A tryptophan in a helix, with aliphatic side chains and several arginines elsewhere on the same surface, was the most distinctive residue of the binding site on this target, a GNAT family acetyltransferase from Desulfobaculum bizertense. The starting design was a 63-residue minibinder with two helices and a loop at either end. All structures and outcomes were computed rather than measured, with each effect resting on how a predictive model scored the interface.

Target sequence: MSEQEHYVIRPALPRDIPVLIAMFNRTMPLVYKGIVPDELFPERLGIIATTLWREWTFVSVLHRATPGEALSLAEPPEHRGCGDPDGVGGLVHIVNDSHIGLLWLDDAFRGHGCGASLLDFAERHIAGTGHEEATLEVYAENTEAVKFYKHKGWKVSRRYVGEVGALVLAMHKELAG

Starting design: MVFRSIDEDEDEDIKEFVRILIEMMKRQKKKGGEFSKEDLEELLKFMMDYQKKYPEPFKRKRR

Co-folded model of the target and the binder:
């Protein structure tokens, strides 16, 4: 019943992208502290921002809403204040209908099942396109993320050293049709 | 975190977008804190202007 914790996943709009870039600029250094050298963050943000900008139609955002706003959010996004920075707190980017390129949650949105909601959404979307397997990559030293994916049934398929010198885990999950 | 993009970093508009973003990061680092509303509007304007040139997001060949 709890109407206090209403979250909606919806397609991204162009006006969401700068907000998401700002979210990454704030949170990425905290998440990757000790994994990615600080000097590389401008370049990393540039890559993420370019990806979000070029592929915004393949991005979905997670938005906090009140019960009344849940009805309003059913309307076309361009007609609502869905661009409210306080409302958007997560995203998922699906590549080639089979690969999770980005799955990210603002710190303030943790502890409400939002990460699981985004991952479940992505898995269902990928399965809905007919793919039997989903893939993603995560830095091995991002131990919280690795634990989360393993808990959700994802398995490591390959390990390699990425462009920034950090160990990357390629993970996959077989999808139930 | 994933690298999935094609090698299209030769796109001059994309290079300019990244240049603008890096300058914003330098300004934000100097001041401390978040990107300003003006920064967000500048990024949005660039994206909307680009969208006018290319009305559809990057088209992908079917696989």
């Amino acid at each position: 019943m709890s109407e206090q914790e209403h979250y909606v996943i919806r397609p991204a709009l162009p006006r969401d992208i700068p907000v998401l870039i700002a979210m990454f600029n704030r949170t990425m250094p905290l998440v990757y502290k000790g994994i990615v050298p600080d000097e590389l963050f401008p370049e990393r943000l540039g890559i993420i921002a370019t990806t979000l900008w070029r592929e915004w139609t393949f991005v979905s955002v997670l938005h906090r809403a009140t019960p009344g706003e849940a009805l309003s959010l059913a309307e076309p996004p361009e007609h609502r204040g869905c661009g409210d920075p306080d409302g958007v707190g997560g995203l998922v980017h699906i590549v080639n209908d089979s690969h999770i390129g980005l799955l990210w949650l603002d710190d303030a949105f943790r502890g409400h099942g939002c990460g699981a909601s985004l991952l479940d959404f992505a898995e269902r979307h990928i399965a809905g396109t007919g793919h039997e397997e989903a893939t993603l990559e995560v830095y091995a030293e991002n131990t919280e993320a690795v634990k989360f994916y393993k808990h959700k049934g994802w398995k490591v398929s390959r390990r390699y050293v990425g462009e920034v010198g950090a160990l990357v885990l390629a993970m996959h999950k077989e999808l139930a049709g | 975190m994933v690298f999935r993009s094609i090698d299209e970093d030769e796109d001059e508009d994309i290079k300019e977008f990244v240049r603008i973003l890096i300058e914003m990061m330098k300004r934000q680092k100097k001041k401390g804190g978040e990107f300003s509303k003006e920064d967000l509007e500048e990024l949005l304007k660039f994206m909307m202007d680009y969208q006018k040139k290319y009305p559809e997001p990057f088209k992908r060949k079917r696989r």

In the starting model, target W53 met binder I14 and F17 from the first helix and F46, M47 and Y50 from the second. The second helix also lay over target P18, and the loop between the helices reached target A22, N25 and R26. The binder's N-terminal residues touched target R44, I48, L102 and E137. This design served as the first lead.

Trial 1 changed M to Q at position 1 and F to I at position 35, and predicted affinity fell. Both were loop residues: binder M1 had rested against target I48 and L102, and F35 against target A22 and N25. The variant could not be placed reliably. A polar amide may have suited the nonpolar patch poorly, or isoleucine may have lacked the reach of the ring.

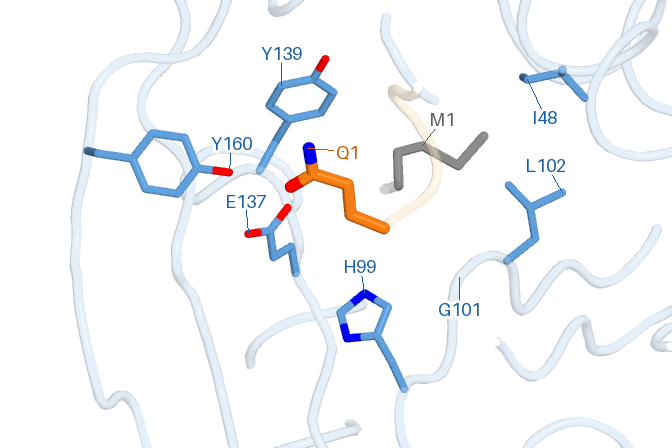
M to Q at position 1, overlaid on the earlier pose near target I48 and L102, with the old side chain gray, the new one orange and target residues blue. Throughout, dashed lines are the polar contacts of just the one model drawn; a bond that most other predictions lack is treated as absent in the text.

Trial 2, with L to W at position 43 and F to G at position 46, was far inferior by the score. In the second helix, binder L43 had touched target P18 and F46 had touched target W53. No dependable pose emerged. Glycine removed an aromatic partner for the tryptophan and tends to weaken helices, while the larger residue at 43 may have crowded the proline.

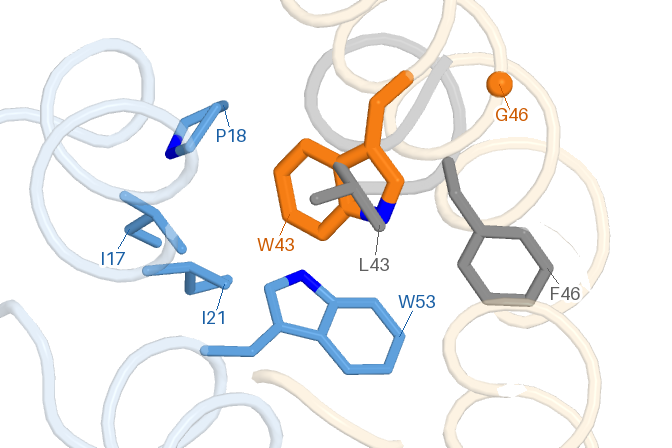
L to W at position 43 and F to G at position 46, with target I17, P18, I21 and W53.

Trial 3 combined F to I at position 3 with F to M at position 35 and was expected to give a weaker binder. Binder F3 had lain against target R44, and F35 against target A22 and N25; the variant's placement was uncertain. Both replacements stayed hydrophobic, suggesting that a flat ring mattered in at least one of these loops.

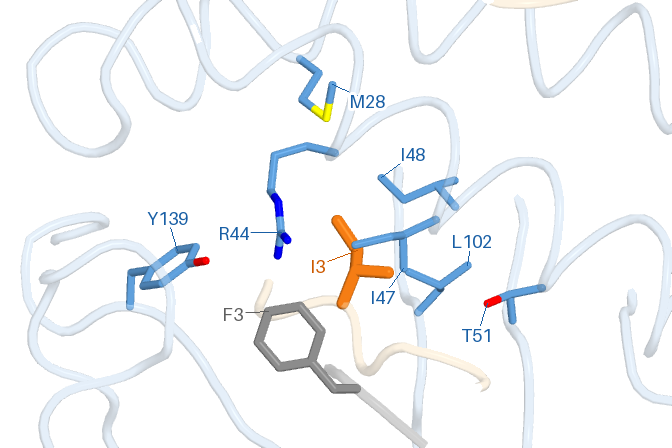
F to I at position 3, overlaid on the earlier pose near target M28, R44 and I48.

In trial 4, L to D at position 44 and P to I at position 57 were predicted to be highly damaging. Binder L44 had covered target R15 and P18, while P57 in the C-terminal tail had met target W56 and T57. The model settled on no clear arrangement. Despite the nearby arginine, aspartate probably could not replace leucine's nonpolar surface, and losing proline may have loosened the tail.

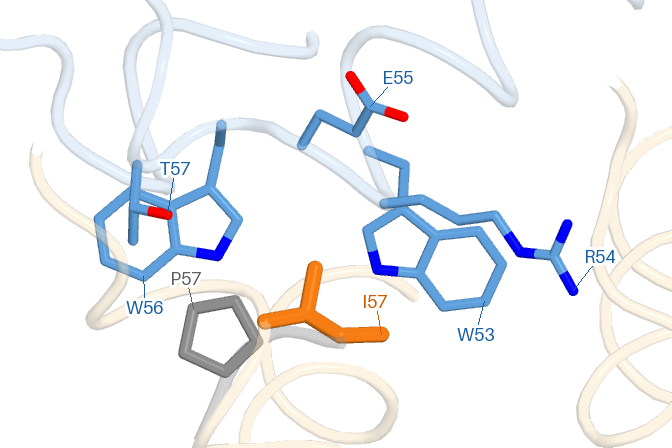
P to I at position 57, overlaid on the earlier pose near target W53, W56 and T57.

Trial 5 introduced R to Q at position 4 and L to R at position 21, and predicted affinity fell sharply. Binder R4 had no consistent partner, whereas L21 in the first helix had leaned on target L45. With no trustworthy pose to inspect, a charge forced into this nonpolar contact was a plausible but unproven cause.

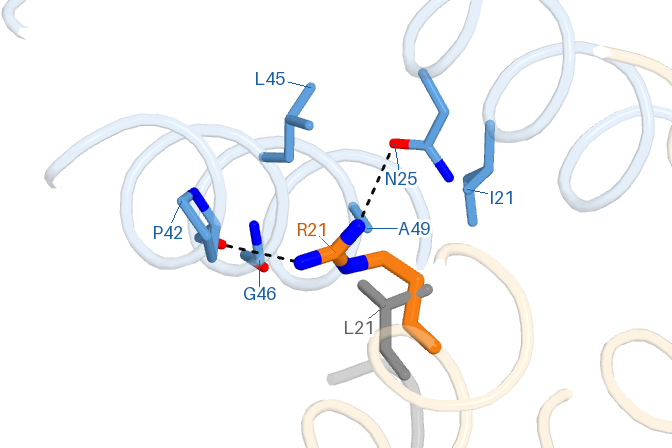
L to R at position 21, with target I21, L45 and A49.

Trial 6 changed E to D at position 8 and R to G at position 60. The pair was predicted to be tolerated, scoring about level with the current lead, which was retained. Neither loop position held a persistent target contact before or after. Binder M47 exchanged target P18 for W56, and P57 let go of target T57, with little net effect.

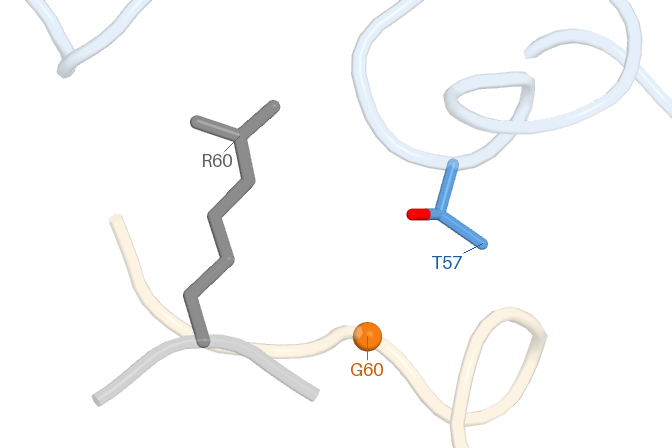
R to G at position 60 near target T57, with the old binder overlaid on the new pose.

Trial 7 paired R to H at position 4 with F to Y at position 17 and was inferior by the score. Binder F17 had sat against target A49 and W53, while R4 had no regular contact. The variant's position was poorly defined. Tyrosine kept the ring but added a hydroxyl, which may have been costly to bury there.

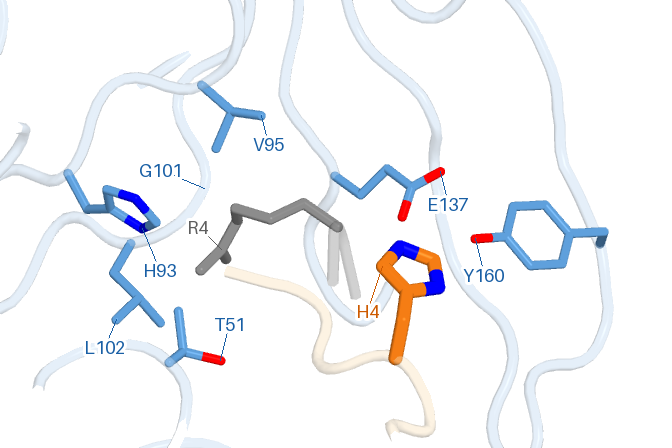
R to H at position 4, overlaid on the earlier pose near target L102, E137 and Y160.

A much weaker binder was expected from trial 8, which made M to Q at position 25 and L to Y at position 40. Binder M25 had contacted target P42 and L45 from the first helix, and L40 target P18 from the second. No convincing complex formed in the model. Glutamine brought polarity to a nonpolar patch, and tyrosine may have been too bulky beside the proline.

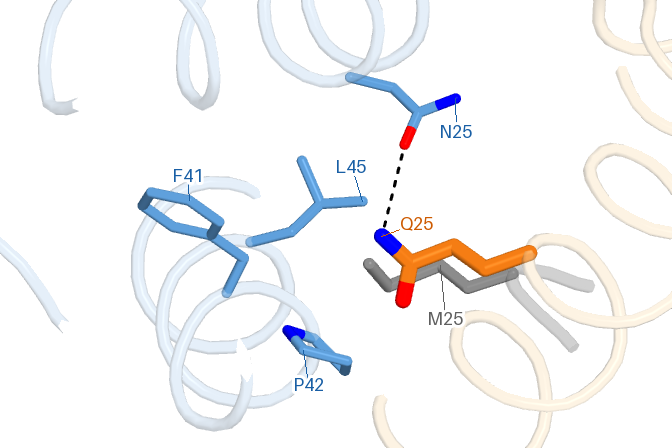
M to Q at position 25, with target N25, F41, P42 and L45.

In trial 9, L to I at position 44 and R to N at position 60 lowered predicted affinity. Binder L44 had touched target R15 and P18, but isoleucine kept only P18; position 60 stayed unengaged. The binder shifted, bringing its D13 against target W53 and separating its P57 from target T57. Since glycine at 60 had been tolerated, the shorter reach of isoleucine was the likelier cause.

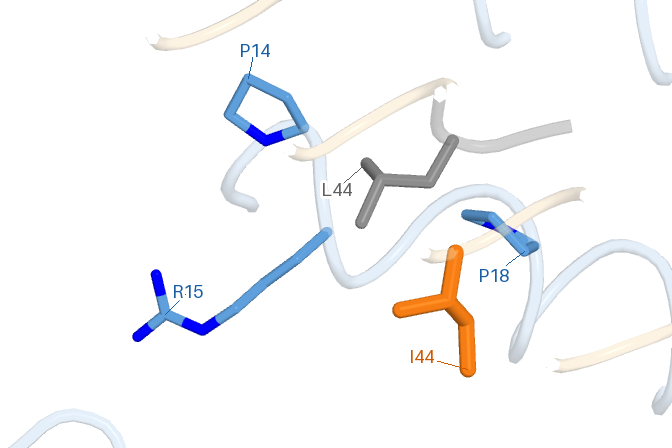
L to I at position 44, with target P14, R15 and P18.

Trial 10 changed E to D at position 34 and L to K at position 40. It was superior by the score and became the current lead. Binder D34 preserved the salt bridge to target R26, and K40 lay on target P18 as leucine had, while P57 lost target T57. Lysine can offer its hydrocarbon stem to a surface while leaving its charge in water, and aspartate is less flexible than glutamate. The contacts themselves did not explain the gain.

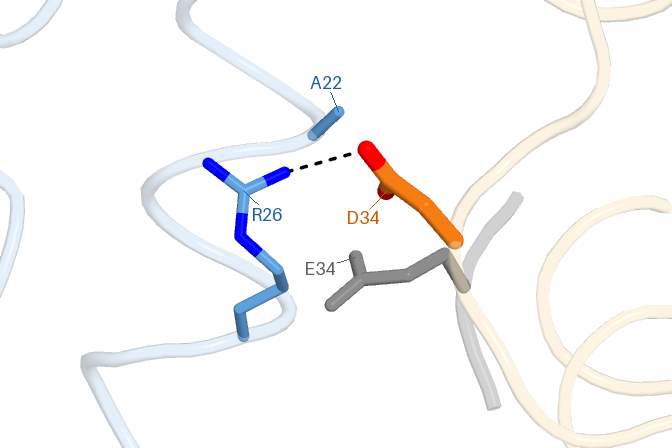
E to D at position 34, with target A22 and R26.

Trial 11, with L to Y at position 21 and L to P at position 43, was predicted to be severely damaging. These binder leucines had faced target L45 and P18, respectively, and the variant had no reliable pose. Proline probably disrupted the second helix, and tyrosine may have overfilled the space at 21.

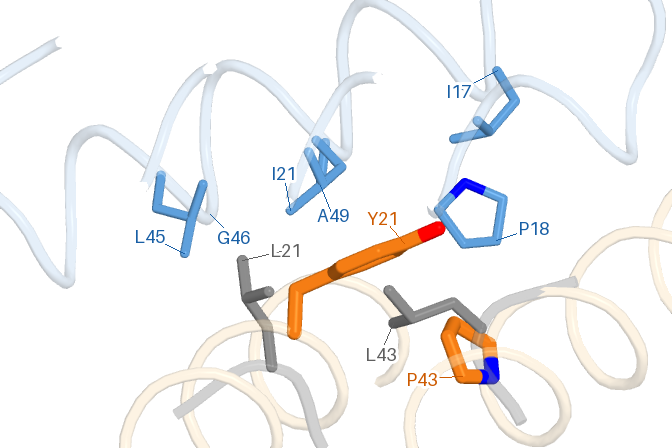
L to Y at position 21 and L to P at position 43, with target P18, I21 and L45.

Trial 12 made F to V at position 17 and M to K at position 25, and predicted affinity dropped steeply. Binder V17 kept target W53 but lost A49. K25 hydrogen-bonded to target N25 in place of methionine's packing on P42 and L45. Other polar links appeared, including a salt bridge from binder D13 to target R54, but apparently could not make up for the lost nonpolar fit.

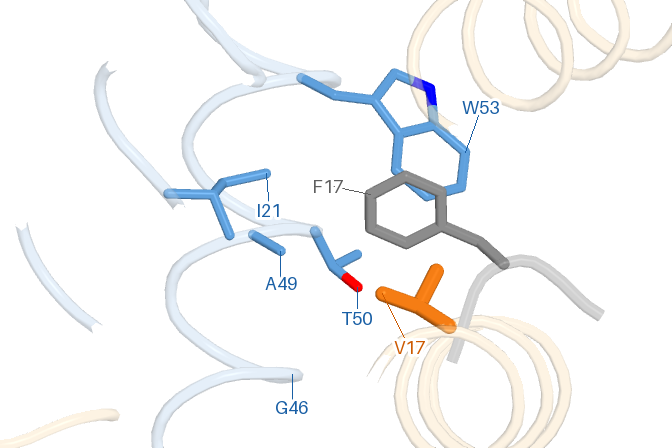
F to V at position 17, with target A49, T50 and W53.

In trial 13, E to D at position 12 and Q to H at position 51 were predicted to be advantageous, and both passed into the current lead. Position 12, in the first helix, had no lasting target contact with either residue. In the second helix, binder Q51 had only grazed target W56, whereas H51 brushed both W53 and W56. An imidazole ring could suit these tryptophans, but such light contact was thin evidence.

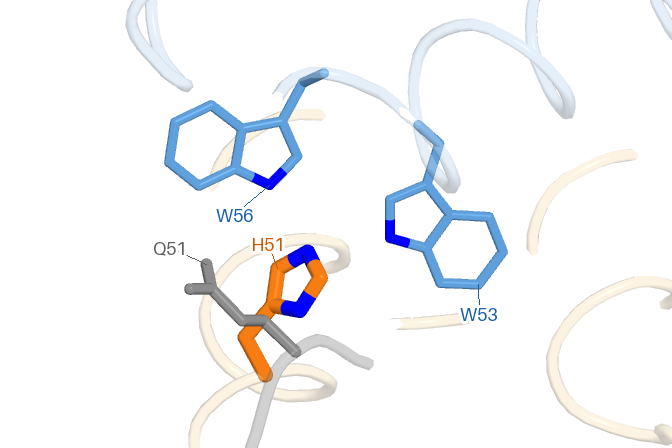
Q to H at position 51, with target W53 and W56.

Trial 14 combined F to L at position 17 with K to L at position 59, giving an expected weaker binder. In the current lead, binder F17 spanned target A49, T50 and W53; leucine lost T50. Position 59 remained away from the target. Binder H51 gained packing on target W56, but F58 came off W53. The smaller side chain at 17 probably covered the target helix less well.

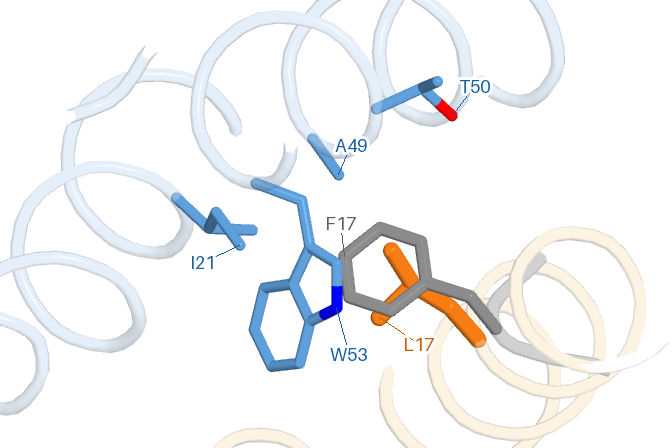
F to L at position 17, with target I21, A49, T50 and W53.

Trial 15 introduced D to K at position 34 and Y to Q at position 50 and was greatly inferior by the score. Binder D34 had paired with target R26, and Y50 had rested on target W53. The model could not place the variant with confidence. Charge reversal likely turned attraction into repulsion, while glutamine removed a large ring from the second helix.

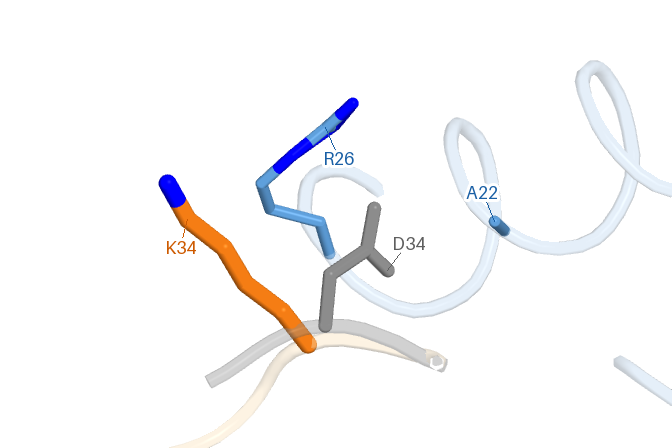
D to K at position 34, with target A22 and R26.

Predicted affinity rose in trial 16, which changed S to G at position 5 and Y to F at position 50, and this variant became the current lead. Binder S5 had lacked a steady partner, but G5 made a backbone hydrogen bond to target E163. F50 no longer held the contact that tyrosine had made with target W53. As the pose moved, binder M1 gained target M28, Y32 and I48, while I14, F17 and M25 lost target T50, A49 and P42, respectively. Glycine's flexibility may have helped the N-terminus settle, although neither change was tested alone.

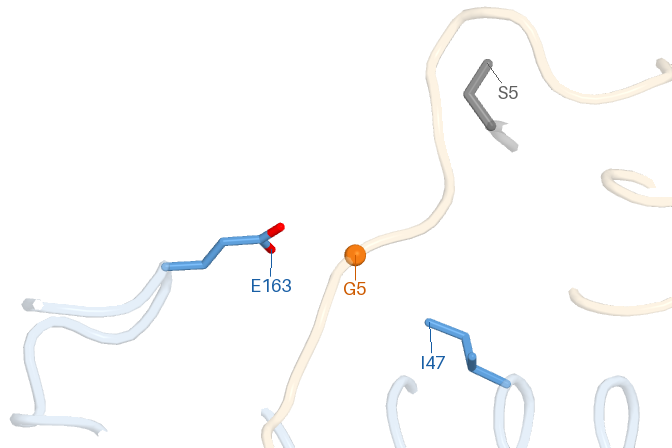
S to G at position 5 near target I47 and E163, with the old binder overlaid on the new pose.

Trial 17, with F to L at position 35 and K to M at position 40, was expected to yield a far weaker binder. Binder F35 had by then been nestled among target I21, A22, N25 and L45, with K40 on target P18 and V19. No secure pose remained. Leucine, like isoleucine and methionine before it, may have failed to fill the ring's place, though the loss of lysine could also have contributed.

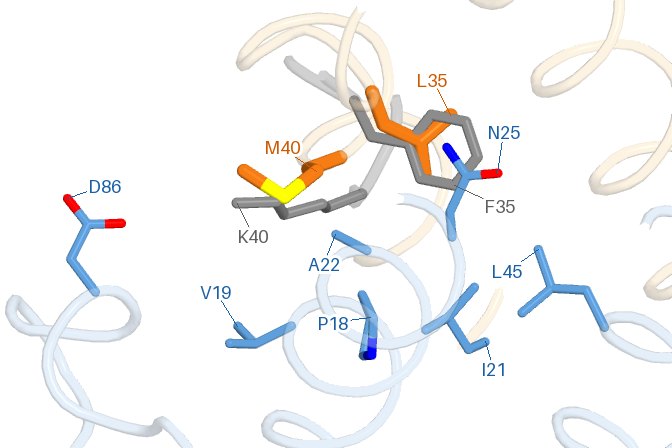
F to L at position 35 and K to M at position 40, with target P18, V19, I21, A22, N25 and L45.

In trial 18, F to M at position 3 and F to L at position 17 were predicted to be strongly damaging. Binder F3 had sat among target M28, Y32, V36, F41 and R44, with a backbone hydrogen bond to Y139; methionine held none of these. L17 kept target W53 but traded T50 for A49, and in the displaced pose binder M1 lost target M28. Leucine at 17 had accompanied a smaller decline in an earlier lead, which suggested that emptying the pocket around F3 added to the cost.

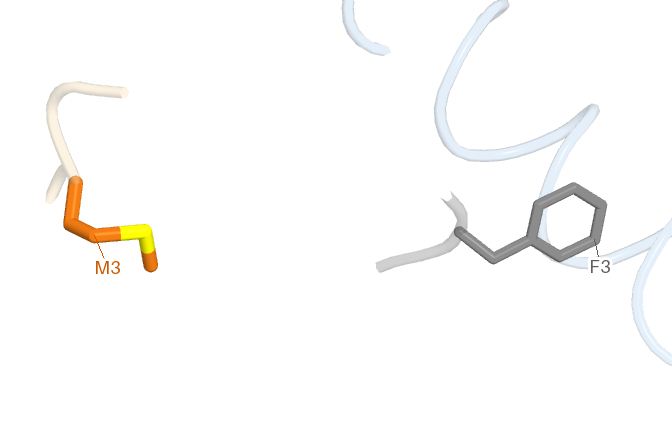
F to M at position 3, with the old binder overlaid on the new pose and no target residue near enough to draw.

Trial 19 changed I to F at position 6 and L to V at position 21, and was much inferior by the score. Binder I6 had skimmed target I47, while F6 found no stable partner. L21 had only lightly touched target G46, A49 and T50, whereas V21 packed against target I21, L45 and A49. The binder moved, however, and its M1 lost target M28 and Y32, including the backbone hydrogen bond to Y32. Closer packing at the helix may have come at the expense of the N-terminal anchor.

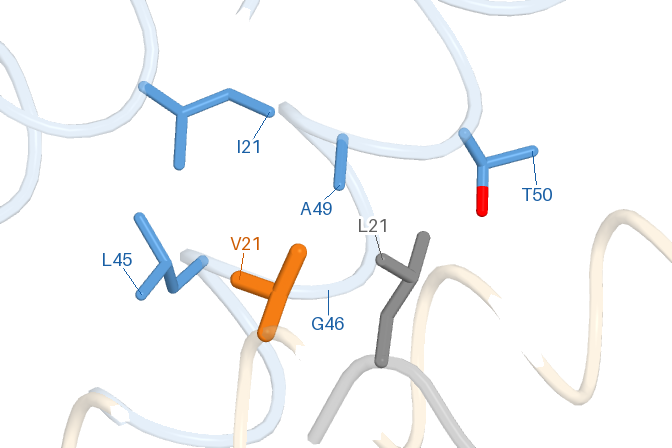
L to V at position 21, with target I21, L45, A49 and T50.

The best design overall was that of trial 16. It carried S to G at position 5, E to D at positions 12 and 34, L to K at position 40, Y to F at position 50 and Q to H at position 51. It was far superior to the start by the score, and its interface was predicted with confidence.

Final design: MVFRGIDEDEDDDIKEFVRILIEMMKRQKKKGGDFSKEDKEELLKFMMDFHKKYPEPFKRKRR

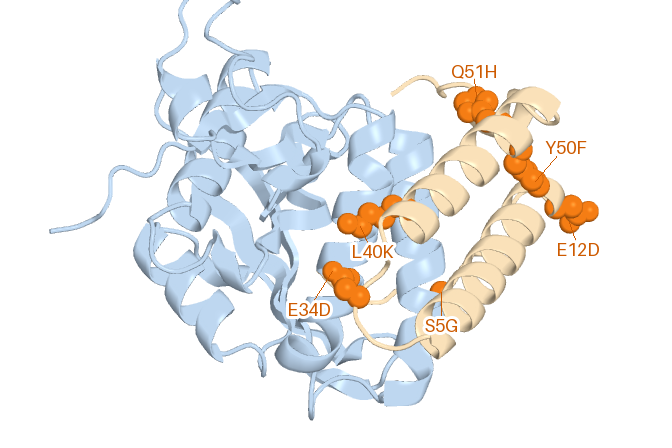
The whole final complex, with the target pale blue, the binder pale orange and side chains that differ from the start as orange spheres.

Because changes always came in pairs, the preferences at single positions remained inferences. The predictions favored a binder anchored at its N-terminus, with M1 against target M28, Y32, I48 and L102, and F3 in the largely hydrophobic pocket beside it. Binder R4 formed a salt bridge with target E137, and a flexible G5 bonded to target E163. Around target W53, they favored phenylalanine at 17, leucine at 44 and methionine at 47, with H51 and F58 completing the enclosure. Between these regions, the preferred design kept leucine at 21, methionine at 25 against target L45, and phenylalanine at 35. Charge fitted best as an acid at 34 facing target R26, an acid at 10 facing target R54, and lysine at 40 lying across target P18 and V19.

The predictions argued against replacing the phenylalanines at 3, 17 and 35, even with other hydrophobic residues, and against polar or charged side chains at 1, 21, 25 and 44. They also disfavored a positive charge opposite target R26, resizing the leucine at 21, and glycine or proline within the second helix.